Mutating a minibinder against a Lachnospiraceae acetyltransferase

The target was a GNAT family acetyltransferase from a Lachnospiraceae bacterium: MIQTDMLHRPNLNYIKKERFTGSLNGLRYAIYKEVRDEEHTVLMACSYPEPFCFEKTPEEQKKYKEFEFSEEGLNEAINWLGSEE

The starting design was a 78-residue minibinder: GPDFPEFNFNFEGEDDPISALYNRFDALASLPKPLMRRGLRRLRRRARRYARKLPRREARRFRAVLRQESRRIRRLLQ

The two are predicted to dock like this:
Amino acid sequence: MIQTDMLHRPNLNYIKKERFTGSLNGLRYAIYKEVRDEEHTVLMACSYPEPFCFEKTPEEQKKYKEFEFSEEGLNEAINWLGSEE
Amino acid sequence: GPDFPEFNFNFEGEDDPISALYNRFDALASLPKPLMRRGLRRLRRRARRYARKLPRREARRFRAVLRQESRRIRRLLQ
């Protein structure tokens, strides 16, 4: 059963290849890799409202947070997204 | 255009099919409404076929996402 943990956690290998976007109860969210320089890569999480996709949603409506690009950082990102209202 | 933009409606070989399902719905939401309607029908058909191949617990989760995201797309089409 996935109700209490309805935020889908993409695996890290997926995020290495492309941005993940998901939905839960009116919350839209993205989790993606961002390269800051040759040796500094972070995991970005972004929450935003319905109804538009990530690209079409105005930037002023987006909330971002940066995490380590790691399994621990991904867990923290999911926790942060789950606390967003 | 005369060709429907190439969406990957195939889930075979996907190691994270739930993530792929979400992302394909997101890509679908960026299309003009006529294409969004056609894409929704195709994506649902392919996703339902794929879900029959999944173990019971995975299939339930996959279908739950399919229902959730389909409702979201239908609201956009109203």

The site spanned the target's N-terminal stretch through Tyr14, a strand including Phe20 to Ser23, the nearby Arg28, and a loop and helix from Glu50 to Lys56. The binder met it mainly with its first and third helices. All structures and outcomes here came from computational prediction and may not reflect real binding.

The first candidate, Tyr22Phe + Arg61Tyr, was predicted to be beneficial and became the best design so far. In the first helix, Phe22 still lay against the target's His8, Phe20, Gly22 and Ser23, but without the hydroxyl's hydrogen bond to the Ser23 backbone. In the third helix, position 61 traded a hydrogen bond to the target's His8 for packing against Thr4. Both swaps suited nonpolar contact, though neither could be credited alone.

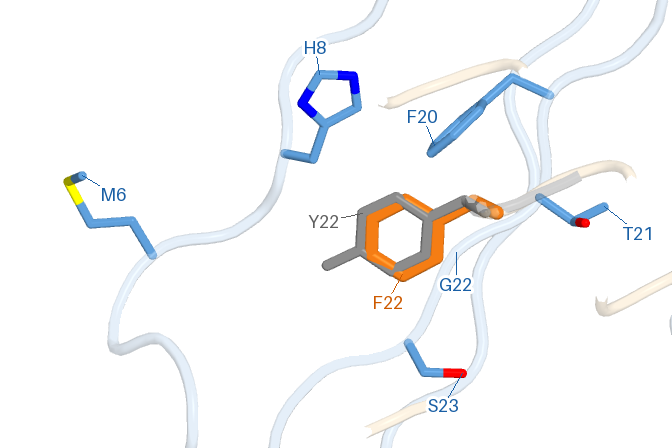
Tyr22Phe beside the target's His8 and Phe20 to Ser23, with the old side chain gray, the new one orange and target residues blue. Each close-up shows one of several predicted models, with close polar atoms joined by dashes; the discussion ignores those that don't recur across predictions.

The modeled complex suggested that Ser19Thr + Ala29Gly left binding essentially unchanged. Threonine, which also carries a hydroxyl, preserved serine's hydrogen bond to the target's His8 and its packing with Tyr14 and Phe20. Position 29 only grazed the target either way.

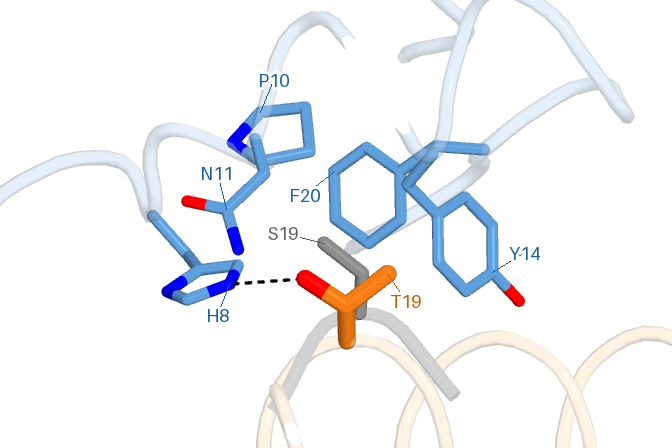
Ser19Thr with the target's His8, Tyr14 and Phe20.

After Asp15Thr + Asp16Asn, the binder was expected to hold on more loosely than the best design so far. In the loop before the first helix, Asp16 had hydrogen-bonded to the target's Asn11 backbone. Asn16 bonded to the Arg9 backbone instead, and the binder's Ser19 lost its bond to the target's His8. Position 15 stayed peripheral, so this rearrangement may have been the cost.

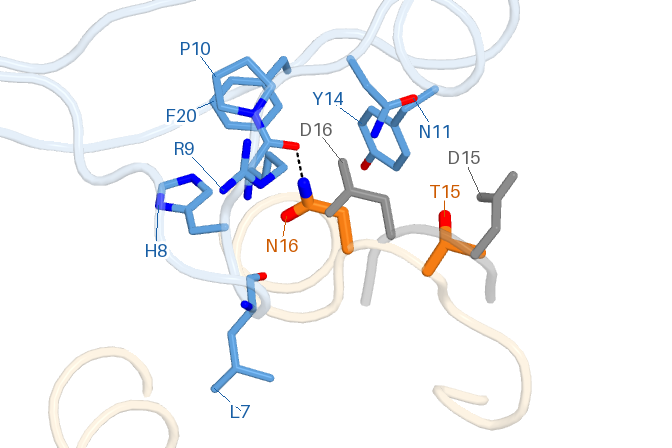
Asp15Thr + Asp16Asn near the target's Arg9, Asn11 and Tyr14.

Phe22Trp + Arg67Gln made for a worse binder in the prediction. Tryptophan touched the same target residues as phenylalanine, and Gln67 merely brushed the target's Ile2. However, the binder's Gln68 and Glu69 both lost hydrogen bonds to the target's Ser23, perhaps because the larger ring nudged the third helix.

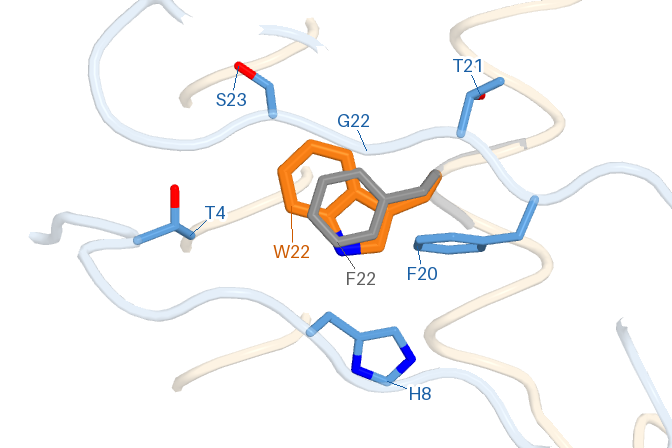
Phe22Trp with the target's His8, Phe20, Gly22 and Ser23.

With Arg67Tyr, the design was predicted to bind about as before. Arginine had no lasting contact, whereas tyrosine rested against the target's Met1. A chain end is often mobile and may offer little grip, and hydrogen bonds elsewhere were both gained and lost.

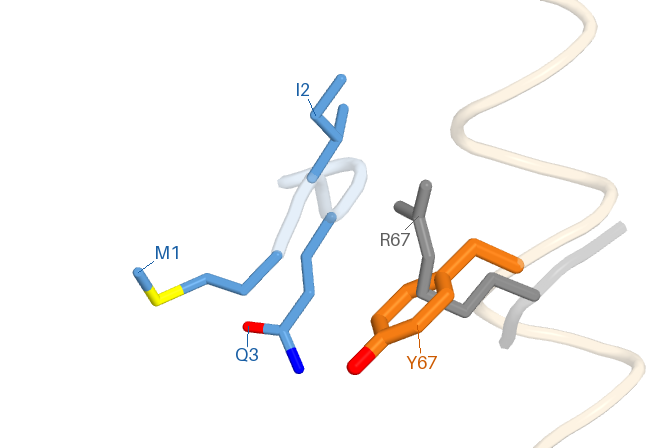
Arg67Tyr beside the target's Met1, Ile2 and Gln3.

Phe22His was computed to be detrimental. The smaller, more polar ring kept contact with the target's Phe20 and Gly22 but lost His8 and Ser23. As a lone mutation, it suggested that this spot preferred phenylalanine's broader nonpolar face.

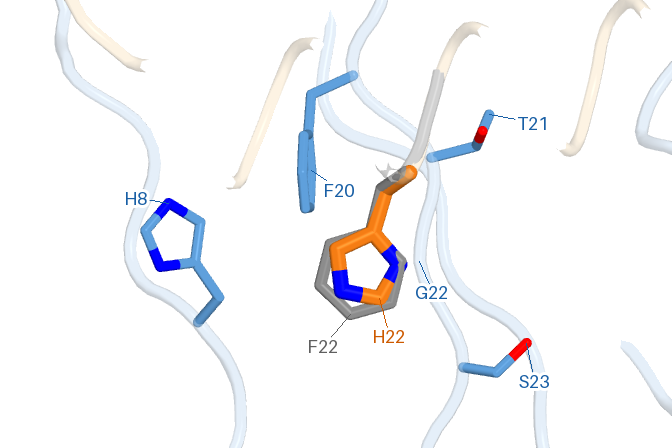
Phe22His with the target's His8 and Phe20 to Ser23.

Modeling indicated that Asp16Met + Gln68Asn loosened binding. Methionine found no stable partner, giving up aspartate's contacts with the target's Asn11 and Tyr14. Asparagine, one carbon shorter than glutamine, no longer bonded to the target's Ser23 backbone. Either loss could have mattered.

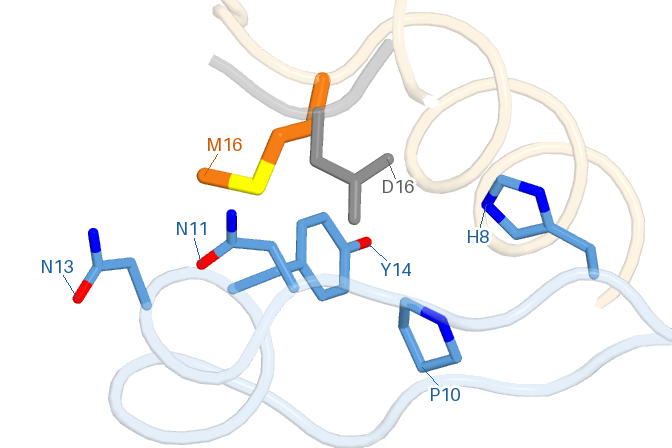
Asp16Met near the target's Asn11 and Tyr14.

After Asp26Arg + Ala64Val, the predicted hold was far weaker, and no reliable pose emerged. In the first helix, Asp26 had formed a salt bridge with the target's Arg28 and a hydrogen bond to the Phe54 backbone, while Ala64 had only skimmed Thr4. A long, positive side chain facing the target's Arg28 was a plausible culprit, though valine may have contributed.

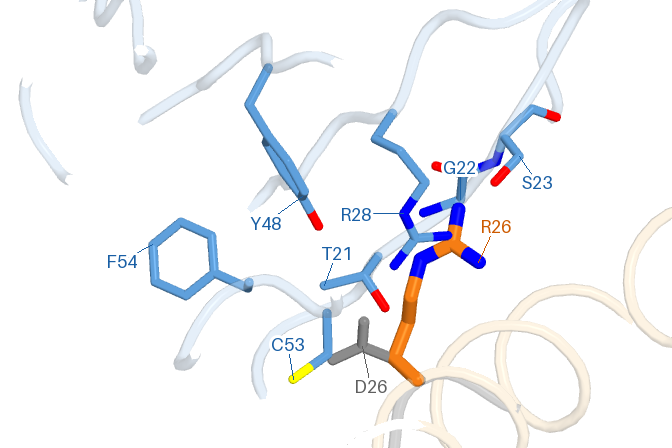
Asp26Arg laid onto the earlier design's pose, near the target's Thr21, Arg28 and Phe54.

Glu14Ala + Arg75Glu made for a much poorer binder in the model. Glu14 had hardly met the target, but Arg75, in the third helix, had formed a salt bridge with the target's Glu50. Glutamate put two negative charges close together, the likelier cause of the drop.

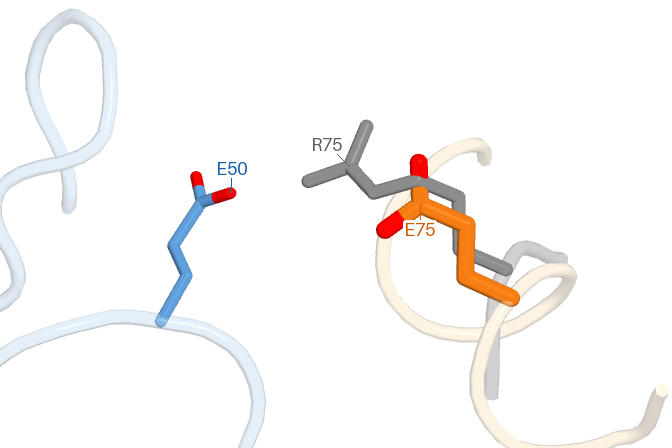
Arg75Glu with the target's Glu50.

Carrying Asp26Asn + Leu76Tyr, the design was expected to bind less readily. Neutral Asn26 hydrogen-bonded to the target's Thr21 and Ser23 but lost the Arg28 salt bridge and the Phe54 backbone bond. Tyr76 exchanged leucine's nonpolar contact with the target's Pro51 and Phe52 for a hydrogen bond to Glu50. The new polar contacts apparently did not compensate.

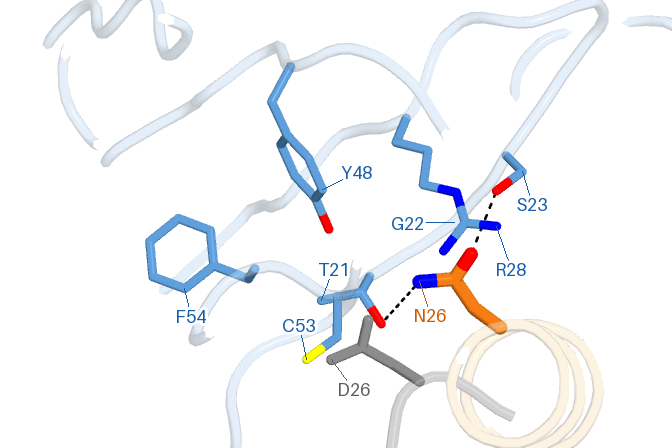
Asp26Asn with the target's Thr21, Ser23, Arg28 and Phe54.

Asp26Glu was predicted to be beneficial and became the best design so far. Glutamate retained the packing against the target's Thr21 and Cys53, the Arg28 salt bridge and the Phe54 backbone bond, and added a hydrogen bond to Thr21. Its extra carbon probably let the same charge reach these partners more comfortably.

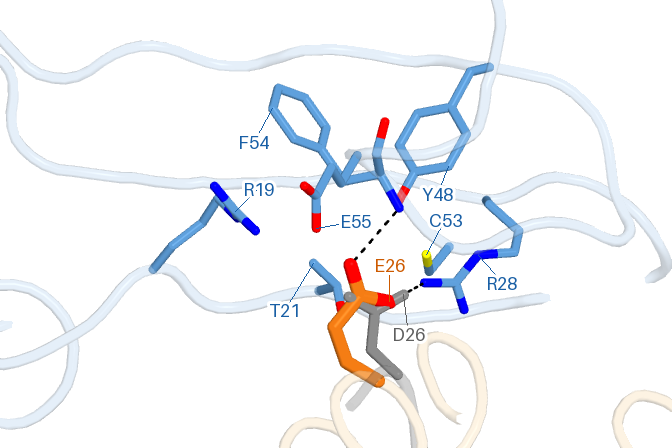
Asp26Glu with the target's Thr21, Arg28, Cys53 and Phe54.

The modeled complex suggested that Ser19Val + Ala29Tyr loosened binding sharply. Valine resembles the tolerated threonine in shape but lacks its hydroxyl, and the hydrogen bond to the target's His8 disappeared. Tyr29 gained contact with the target's Cys53 and Lys56, yet the binder's Asn23 and Glu26 lost bonds to the target's Tyr14 and Thr21, respectively. Either the missing hydroxyl or the added bulk could have been responsible.

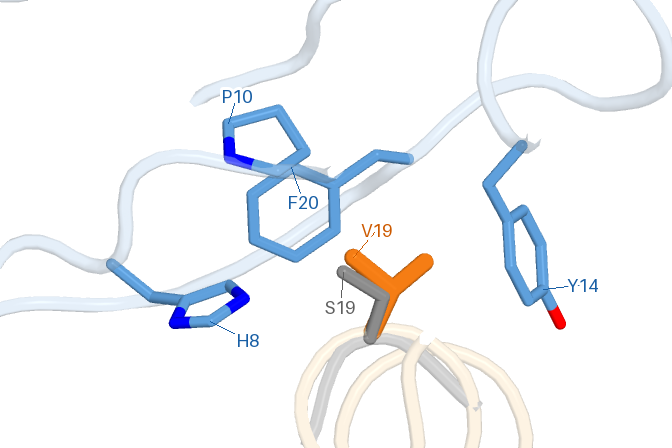
Ser19Val with the target's His8, Pro10, Tyr14 and Phe20.

After Tyr61His + Leu76Phe, the binder was expected to hold on far more loosely. Position 61 made only light contact before and after. Phe76 scarcely reached the target's Pro51, whereas leucine had nestled against Pro51 and Phe52. As with tyrosine, a flat ring seemed a poor substitute for branched leucine.

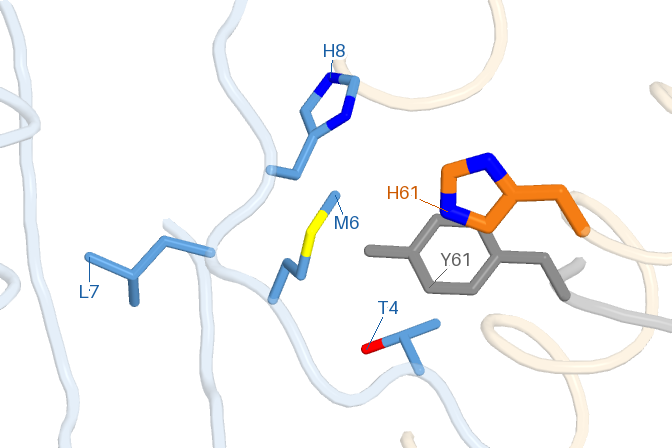
Tyr61His near the target's Thr4 and His8.

Asp15Tyr + Leu31Tyr made for an essentially unchanged binder in the prediction. Tyr15 spread over the target's Asn11, Asn13 and Tyr14 and formed backbone hydrogen bonds, while position 31 stayed marginal. The binder's Asp16 lost a bond to the target's His8, but the contacts did not clearly explain the lack of gain.

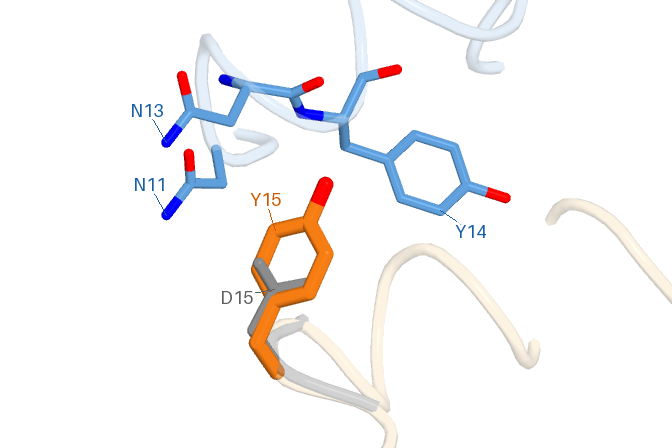
Asp15Tyr with the target's Asn11, Asn13 and Tyr14.

With Phe22Tyr + Arg72Ser, the design was predicted to bind much less readily. Tyr22 restored the original hydrogen bond to the target's Ser23 backbone. In the third helix, Arg72 had lain against the target's Arg28, Glu50 and Pro51 and bonded to the Pro51 backbone. Little serine gave up nearly all of this, which may have outweighed any relief from charge repulsion with Arg28.

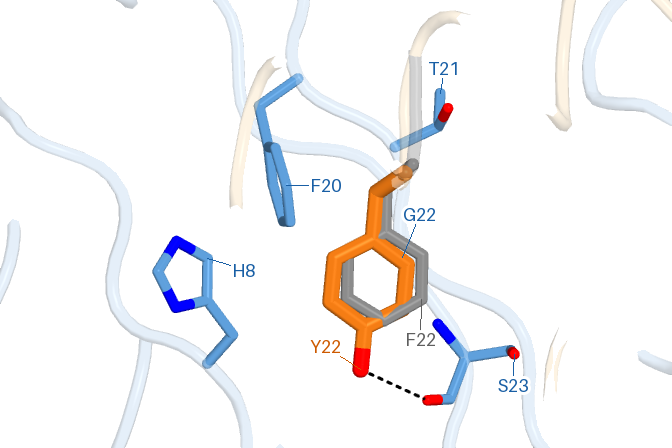
Phe22Tyr with the target's His8, Phe20, Gly22 and Ser23.

Asp15Gln + Ala20Met was computed to be inconsequential. Before and after, both positions only skirted the target, around Asn11 and Tyr14, which probably left their chemistry little influence.

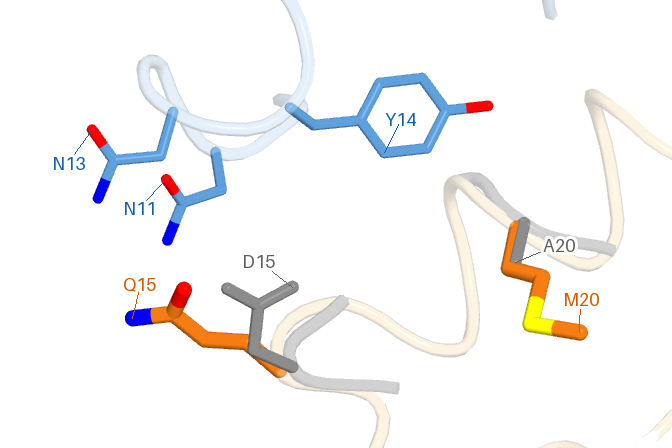
Asp15Gln + Ala20Met near the target's Asn11, Asn13 and Tyr14.

Modeling indicated that Glu26Gln weakened binding drastically, leaving no trustworthy pose. Glutamine has nearly glutamate's shape but cannot form its salt bridge with the target's Arg28. In this design, the charge appeared to matter greatly.

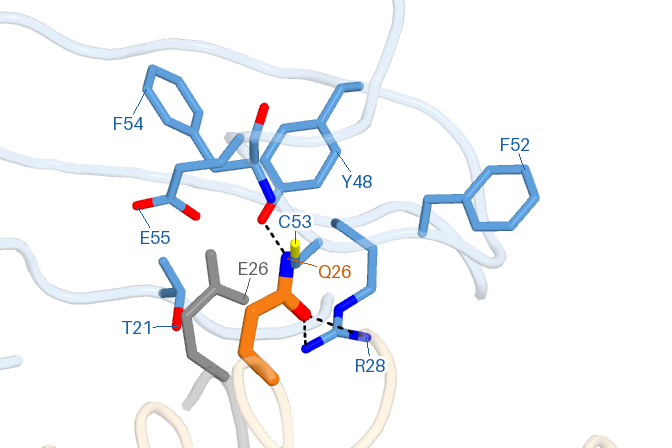
Glu26Gln near the target's Thr21, Arg28 and Phe54.

After Glu26His + Arg72Trp, the binder was predicted to hold on more tightly, and this candidate became the best design so far. His26 gave up the salt bridge but kept the bond to the target's Phe54 backbone and lay against Thr21, Cys53 and Phe54. Trp72 kept the bond to the target's Pro51 backbone and covered Arg28 and Cys53 without arginine's like charge. Aromatic rings often sit well against arginine, so the pair may have made an acid at position 26 unnecessary. Neither mutation was tested alone.

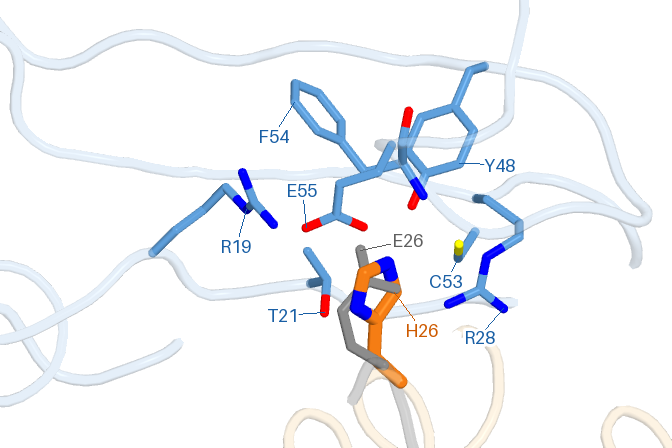
Glu26His with the target's Thr21, Arg28, Cys53 and Phe54.

That candidate was the best overall, with a confidently modeled interface and far better predicted binding than the start. It differed from the start by Tyr22Phe + Asp26His + Arg61Tyr + Arg72Trp: GPDFPEFNFNFEGEDDPISALFNRFHALASLPKPLMRRGLRRLRRRARRYARKLPRREARYFRAVLRQESRWIRRLLQ

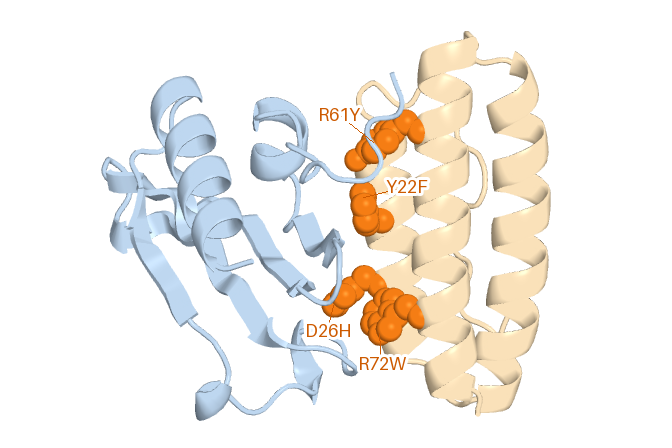
The final complex, with the target pale blue, the binder pale orange and the changed side chains as orange spheres.

For this target, the predictions favored a first helix with a small hydroxyl side chain at binder position 19, bonding to the target's His8, and phenylalanine at 22, over the target's Phe20 and Gly22. The binder's Asn23, never mutated, bonded to the target's Tyr14 and Thr21. Near the target's Arg28, they favored glutamate at binder position 26 alongside Arg72 or, better, His26 together with Trp72. They also favored retaining the binder's Asp16 and Gln68 for backbone hydrogen bonds, Tyr61 near the target's Thr4, Arg75 opposite Glu50, and Leu76 against Pro51.

Changes at binder positions 15, 20, 31 and 67 offered no predicted gain. The clearest things to avoid were histidine at 22 and glutamine at 26. On the weaker evidence of paired mutations, the predictions also disfavored valine at 19, tryptophan at 22, arginine or asparagine at 26, serine at 72, an acid at 75 and aromatic rings at 76.